Engineer: The target is a mobile element protein from Planctomycetia.
Target sequence: MTAAAFYKLVLALWGEEWRPELRKLLEAHGHSYSRQSVWNWKAGKSPVPDPVAFILEAERKRRKEVSQSPDSTHQPRKEAP
Starting minibinder sequence: SLYEETQRLARRYDVDIEFKVEKNYASVTAYPSSVEPLRVLLSKEKKGVVDLIAREILSFLRKLVREGKRDSKELEKFLIKLSKKYKKKYGVQ

The predicted pose of the binder on its target:
């Protein structure tokens, strides 16, 4: 996963508040990474770890399946203005 | 809280900020979008200096929000200036 793909994906998942949300998601899977490590991934200074990439892709697929199901209308909190 | 609100608004500009207040030192570190991470403060001073820095950053962020600015570059320039200011004032590198 490239730095550009990583950043595009975390913005698509969480928008502006992606950093604390990513931390929460990774911690739920038993991973704890420093702010420097996350910054290094975004900046392309270090590769995104394979477990991180897998967890992110799984979350994207999970959300896509939920949002495409007509019977899964669990509260879109973010209605258009 | 002051720190949480400052962090929340900074993230709108794709900047993460770490506030550390420990027994023998305090630090403020910014993780900007386009420049290397910035150590705004590293000092033997404690919460009081960290609170001053947080208030300056929050004030600037609120100004950016009022002006409708969305780009991180103005915040990053401000943080560079702030780092130099507190380096000179408190002997932080």
């Amino acid at each position: 996963m490239t730095a550009a793909a990583f950043y595009k994906l975390v913005l698509a998942l969480w928008g502006e508040e992606w950093r604390p949300e990513l931390r929460k998601l990774l911690e739920a899977h038993g991973h704890s990474y420093s702010r420097q490590s996350v910054w290094n991934w975004k900046a392309g200074k270090s590769p995104v770890p394979d477990p991180v990439a897998f967890i992110l892709e799984a979350e994207r697929k999970r959300r896509k399946e939920v949002s495409q199901s007509p019977d899964s209308t669990h509260q879109p909190r973010k209605e258009a203005p | 809280s002051l720190y949480e609100e400052t962090q929340r608004l900074a993230r709108r500009y794709d900047v993460d900020i770490e506030f550390k207040v420990e027994k023998n030192y305090a630090s403020v570190t910014a993780y900007p979008s386009s420049v290397e991470p910035l150590r705004v403060l590293l000092s033997k001073e404690k919460k009081g200096v960290v609170d001053l820095i947080a208030r300056e950053i929050l004030s600037f962020l609120r100004k950016l929000v009022r002006e409708g600015k969305r780009d991180s570059k103005e915040l990053e320039k401000f943080l560079i200036k702030l780092s130099k200011k507190y380096k000179k004032k408190y002997g932080v590198q």
All structures and binding outcomes here are computed, not measured, so experiments may tell a different story.

Engineer: With the starting design as the baseline, take P32F first. Pro32 sits in the loop just after the binder's second strand. What does that mutation do?

Analyst: Pro32 makes a hydrogen bond to the target's Trp39 through its backbone. The P32F mutant ranks lower than the baseline, which stays as it is. Phe32 keeps that backbone bond, but other contacts go: the binder's Asp14 loses its salt bridge with the target's Lys42, and Glu36 no longer rests against Trp39. Those losses probably outweigh the relief of Arg11 no longer sitting near the like-charged Arg35 of the target.

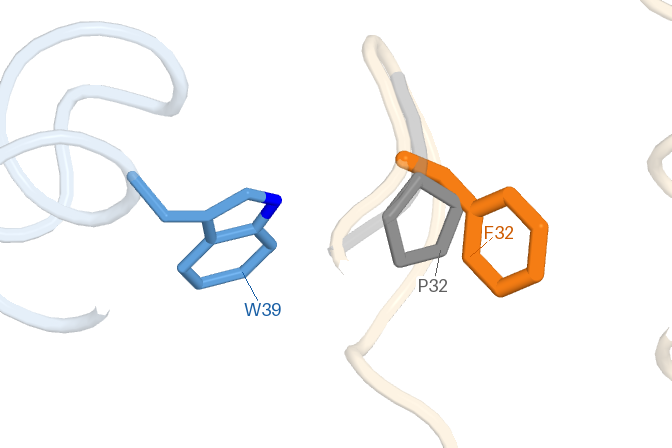
P32F beside the target's Trp39, with the old side chain in gray, the new one in orange and the target in blue. The close-ups each come from a single predicted structure, whose polar contacts are dashed; the text follows the consensus of the predictions, so the two can differ.

Engineer: Next, E36M, further along the same loop. What is Glu36 doing before the change?

Analyst: It lies against the target's Trp39 and forms a salt bridge with the target's Lys45. Swapping it for methionine is predicted to be severely damaging, so the baseline is unchanged. The model finds no reliable placement for this mutant, which leaves no new contacts to read. Methionine is uncharged and cannot pair with Lys45, a likely part of the problem.

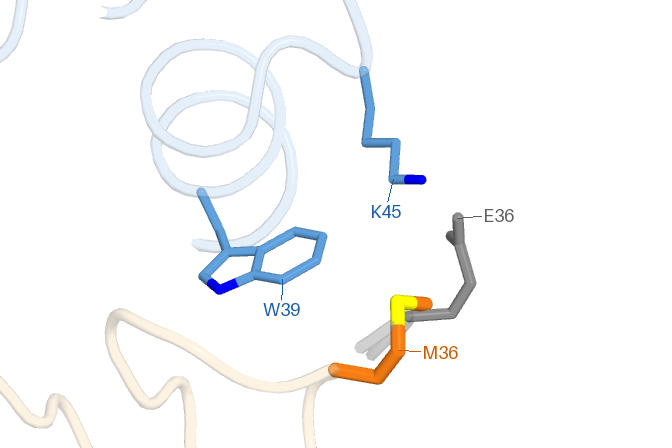
E36M, with the target's Trp39 and Lys45 drawn.

Engineer: And its neighbor, P37A?

Analyst: Pro37 has one job in the baseline, covering part of the target's Trp39. The mutation is computed to be highly unfavorable and is not carried forward. Again the predicted pose is too uncertain to interpret. Alanine is smaller and offers less nonpolar surface to the tryptophan, which may be why.

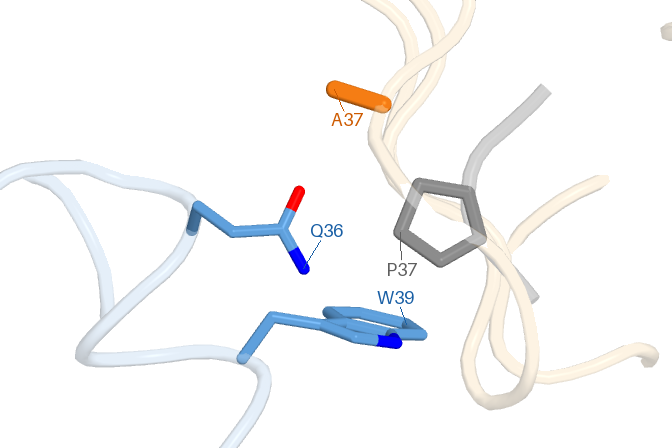
P37A, with the target's Gln36 and Trp39 drawn.

Engineer: Back to position 36, this time with a branched side chain: E36V. The residue being replaced is still the glutamate that touches Trp39 and pairs with Lys45.

Analyst: This mutant ranks far below the baseline, which stands. No dependable interface is predicted for Val36. Like methionine, valine is nonpolar and lacks the negative charge that Lys45 can pair with, so the two results fit the same inference.

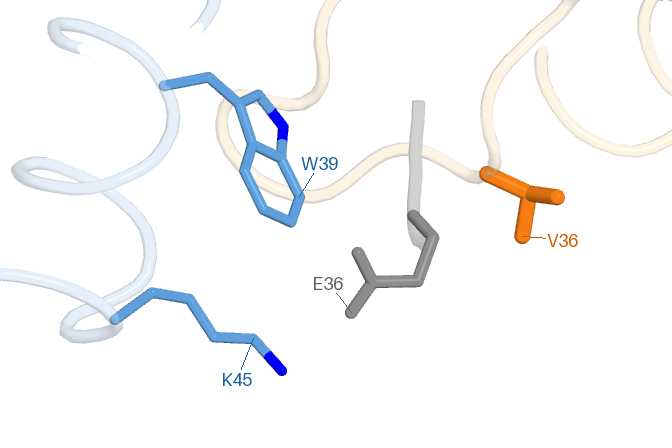
E36V, laid onto the earlier design's pose, with the target's Trp39 and Lys45 drawn.

Engineer: Now to helix 1, and R11K. That keeps a positive charge. What does Arg11 touch?

Analyst: It contacts the target's Glu17 and Pro20, with a salt bridge to Glu17, though it also sits near the target's Arg35, a like charge. Replacing it with lysine is predicted to be badly damaging, and the baseline remains. The mutant has no trustworthy pose. Since lysine keeps the charge, charge alone seems not to be enough here; the size and shape of the side chain may matter too.

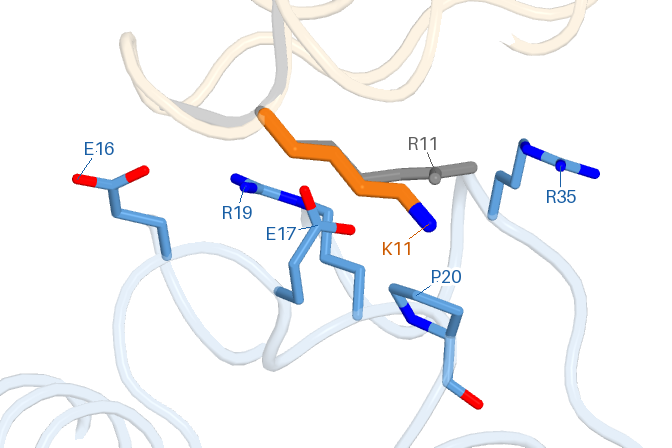
R11K, laid onto the earlier design's pose, with the target's Glu16, Glu17, Arg19, Pro20 and Arg35 drawn.

Engineer: Return to the loop for P32W. Pro32 still offers its backbone hydrogen bond to the target's Trp39. How does tryptophan fare there?

Analyst: It is computed to be very unfavorable, a larger drop than the one for P32F, and the baseline holds. The model cannot settle where this mutant docks. Tryptophan is much bulkier than proline, so crowding is a plausible cause, but no contacts are available to confirm it.

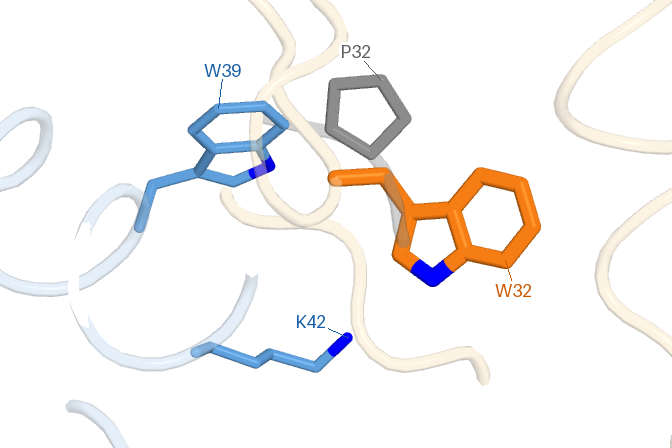
P32W, laid onto the earlier design's pose, with the target's Trp39 and Lys42 drawn.

Engineer: What about R8Y, on helix 1? Does Arg8 do much at the interface?

Analyst: Very little: it only grazes the target's Glu17. Even so, the mutant ranks far lower, and Arg8 stays. Tyr8 comes with no confident docking. Losing a positive charge near an acidic residue could contribute, but such a slight contact doesn't really explain so large a fall.

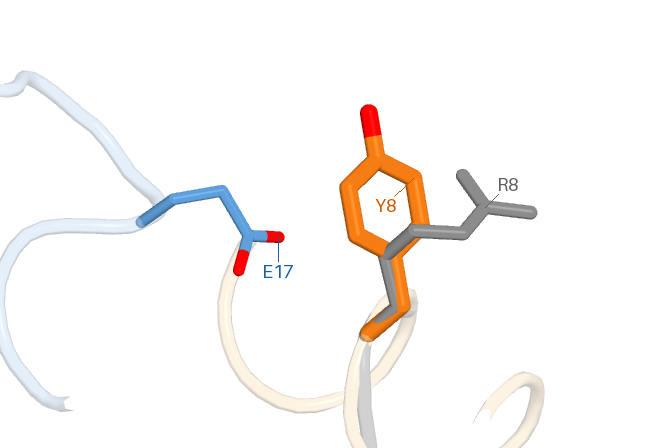
R8Y, laid onto the earlier design's pose, with the target's Glu17 drawn.

Engineer: Position 11 again, with a small polar residue: R11S. Arg11 still has its Glu17 salt bridge, its contact with Pro20 and its like-charged neighbor Arg35.

Analyst: Serine is predicted to be strongly damaging here, and the baseline keeps Arg11. The mutant's binding pose is unresolved. Serine is short and uncharged, so it probably can't replace either the salt bridge or the surface that arginine lays over Glu17 and Pro20.

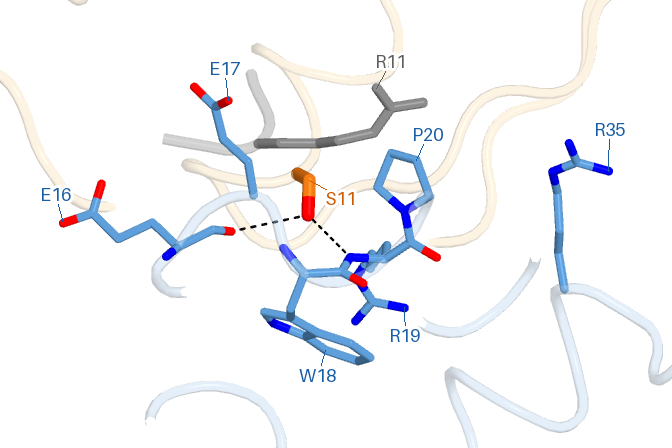
R11S, with the target's Glu16, Glu17, Trp18, Arg19, Pro20 and Arg35 drawn.

Engineer: Then D14Y, in the loop that follows helix 1. What would be given up?

Analyst: Asp14 hydrogen-bonds to the target's Tyr7 and forms salt bridges with the target's Arg19 and Lys42. Its replacement by tyrosine is computed to be extremely unfavorable, and the baseline stays put. No firm set of contacts emerges for Tyr14. The likely reason is lost charge: neutral tyrosine cannot pair with two basic residues as aspartate does.

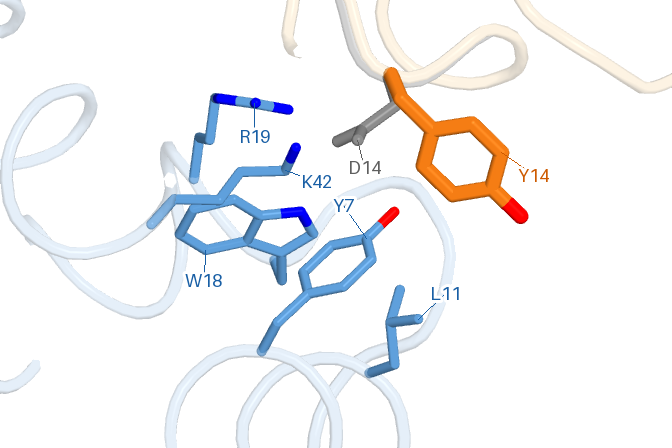
D14Y, laid onto the earlier design's pose, with the target's Tyr7, Leu11, Trp18, Arg19 and Lys42 drawn.

Engineer: On strand 2, Y31H trades one aromatic ring for another. Where does Tyr31 sit?

Analyst: Against the target's Arg35, Gln36 and Trp39. The mutant ranks far beneath the baseline and is dropped. Its pose is too doubtful to describe. Histidine is aromatic too, but smaller and more polar, so it may cover this surface less well.

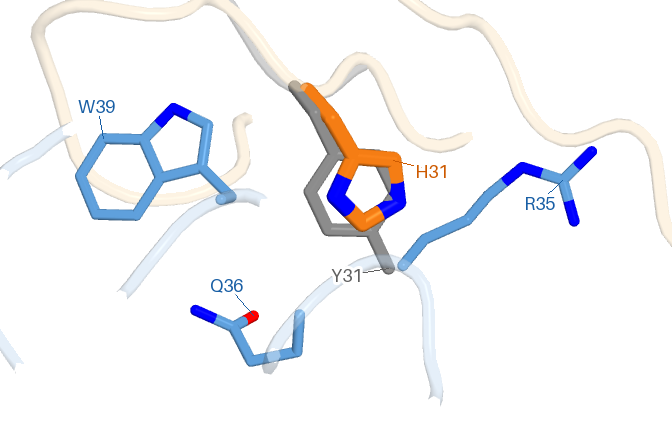
Y31H, laid onto the earlier design's pose, with the target's Arg35, Gln36 and Trp39 drawn.

Engineer: Q7E, near the start of helix 1, adds a negative charge. Is Gln7 engaged at all?

Analyst: Only by a passing touch on the target's Arg35. The mutation is predicted to be advantageous, so the baseline now carries Glu7. Oddly, Glu7 shows no steady target contact of its own. What does change is that the binder's Arg11 no longer crowds the like-charged Arg35. An acidic residue should suit the positive charge of Arg35, but that is an inference, as no salt bridge appears in this model.

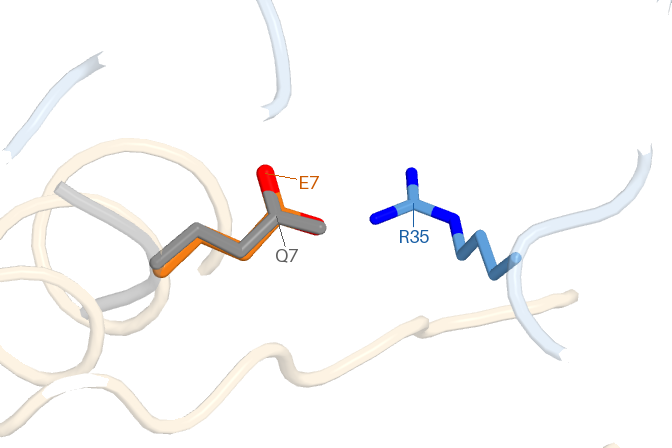
Q7E, with the target's Arg35 drawn.

Engineer: With Glu7 in the baseline, consider D14T. Are Asp14's contacts the same as before?

Analyst: Nearly. It keeps the hydrogen bond to the target's Tyr7 and the salt bridges with Arg19 and Lys42, and now also lies against Tyr7. Threonine ranks much lower, and Asp14 remains. The mutant yields no clear pose. Threonine is polar but uncharged, so polarity without a negative charge appears insufficient.

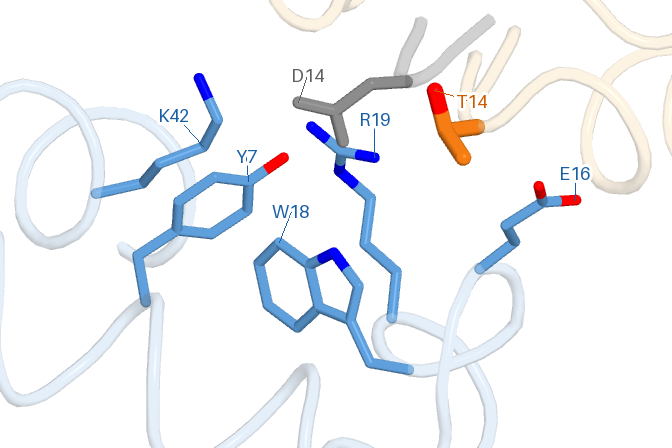
D14T, with the target's Tyr7, Glu16, Trp18, Arg19 and Lys42 drawn.

Engineer: R11K comes up once more, now alongside Glu7. Arg11 still contacts Glu17 and Pro20 and pairs with Glu17, but the clash of like charges with Arg35 is gone. Does the new background change the verdict?

Analyst: No. The mutation is again computed to be heavily unfavorable, and the baseline keeps Arg11. There is still no convincing pose for Lys11. As before, a positive charge by itself doesn't seem to meet the need at this position.

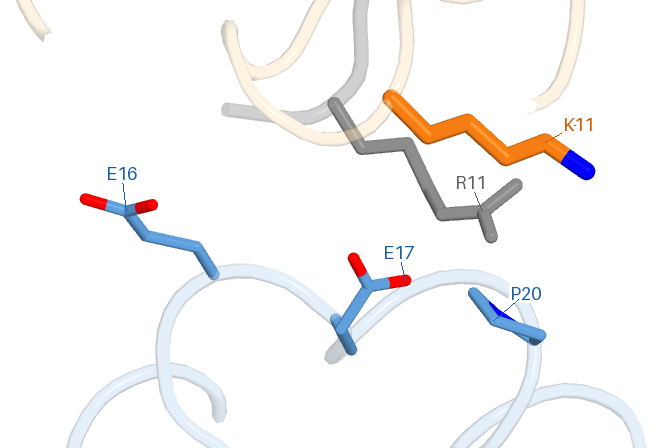
R11K in the Glu7 background, with the target's Glu16, Glu17 and Pro20 drawn.

Engineer: Same position, same old contacts, but with a ring: R11H?

Analyst: This one ranks higher, and His11 joins the baseline. His11 hydrogen-bonds to the target's Glu17 and lies against Glu17, Arg19 and Pro20. Elsewhere, Glu7 gains a salt bridge with the target's Arg35, and the backbone of the binder's Ile17 gains a hydrogen bond to Arg35. Histidine's polar aromatic ring can both hydrogen-bond and offer a flat surface, which probably helps.

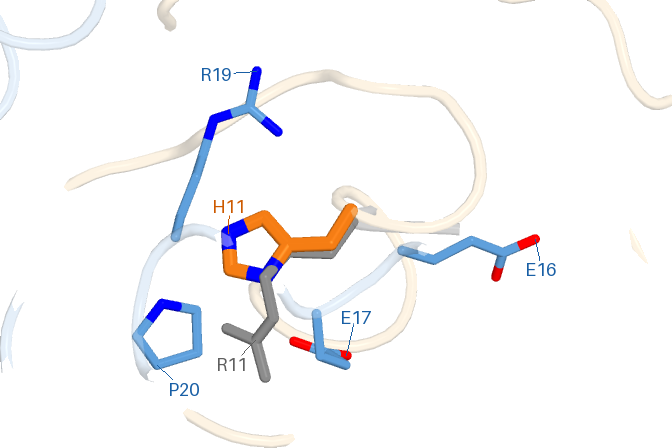
R11H, with the target's Glu16, Glu17, Arg19 and Pro20 drawn.

Engineer: So what does H11A do, removing that ring from the new baseline?

Analyst: It takes away the hydrogen bond to Glu17 and the cover over Glu17, Arg19 and Pro20. The mutation is predicted to be profoundly damaging, and His11 stays. The model gives Ala11 no stable placement. Alanine's side chain is small and cannot hydrogen-bond, consistent with the ring's contacts being important.

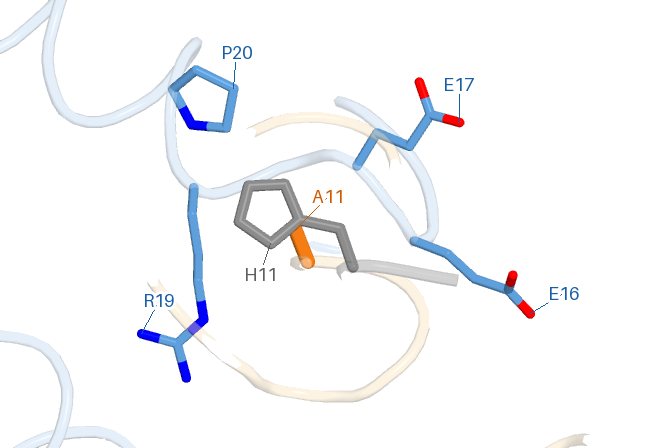
H11A, with the target's Glu16, Glu17, Arg19 and Pro20 drawn.

Engineer: And D14I, a nonpolar residue where Asp14 meets Tyr7, Arg19 and Lys42?

Analyst: The isoleucine mutant falls far down the ranking, leaving the baseline intact. Its interface can't be read with confidence. Isoleucine has no charge to offer Arg19 or Lys42, the same shortfall as tyrosine and threonine.

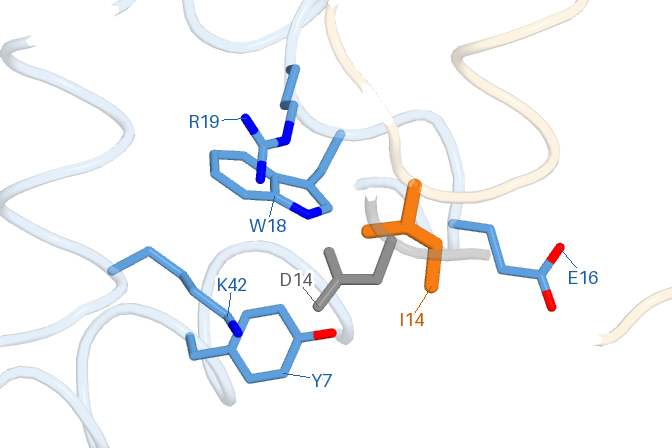
D14I, with the target's Tyr7, Glu16, Trp18, Arg19 and Lys42 drawn.

Engineer: Next door to His11 is Arg12, which only skims the target's Glu16. How does R12H turn out?

Analyst: It is computed to be unfavorable, though not as drastically as many of the others, and Arg12 is kept. Yet His12 hydrogen-bonds to the target's Glu16 and rests against it, more contact than arginine has. The contacts don't explain the lower rank.

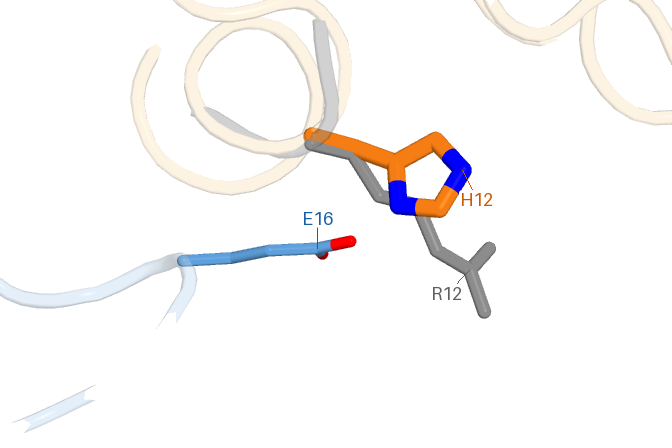
R12H, with the target's Glu16 drawn.

Engineer: Which design comes out on top, then?

Analyst: The baseline with Q7E and R11H, which ranks far above the starting design and has a confidently predicted interface.
Best design sequence: SLYEETERLAHRYDVDIEFKVEKNYASVTAYPSSVEPLRVLLSKEKKGVVDLIAREILSFLRKLVREGKRDSKELEKFLIKLSKKYKKKYGVQ

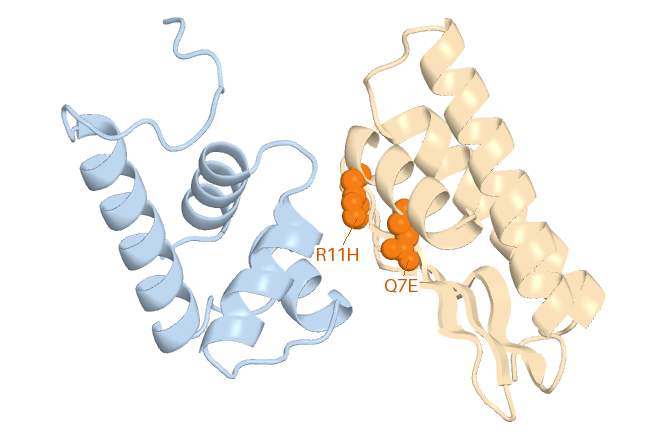
The whole final complex, target in pale blue and binder in pale orange, with the side chains that differ from the start as orange spheres.

Engineer: What does this target want from a binder?

Analyst: The predictions favor acidic side chains facing its basic residues. Asp14 serves Arg19 and Lys42, and every uncharged substitute tried there fares far worse. Glu36 pairs with Lys45, where nonpolar methionine and valine both do badly. Glu7, Asp16 and Glu18 all pair with Arg35 in the final model, though Asp16 and Glu18 were never varied, so their importance is only inferred.

The target's Trp39 calls for nonpolar cover. Tyr31 and Pro37 supply it, and the one smaller replacement tried at each is predicted to be strongly damaging. Pro32 reaches Trp39 through its backbone, and the large aromatics tried there rank lower, tryptophan most of all.

At position 11, beside Glu17 and Pro20, histidine is favored over arginine, while lysine, serine and alanine are not. A ring that can hydrogen-bond seems to suit the spot better than charge alone or a small side chain. Arginine is also favored at positions 8 and 12 over the single alternative tried at each, for reasons the contacts leave unclear. So the things to avoid are removing acidic partners, shrinking the cover over Trp39, and assuming that an added contact, as in R12H, means stronger predicted binding.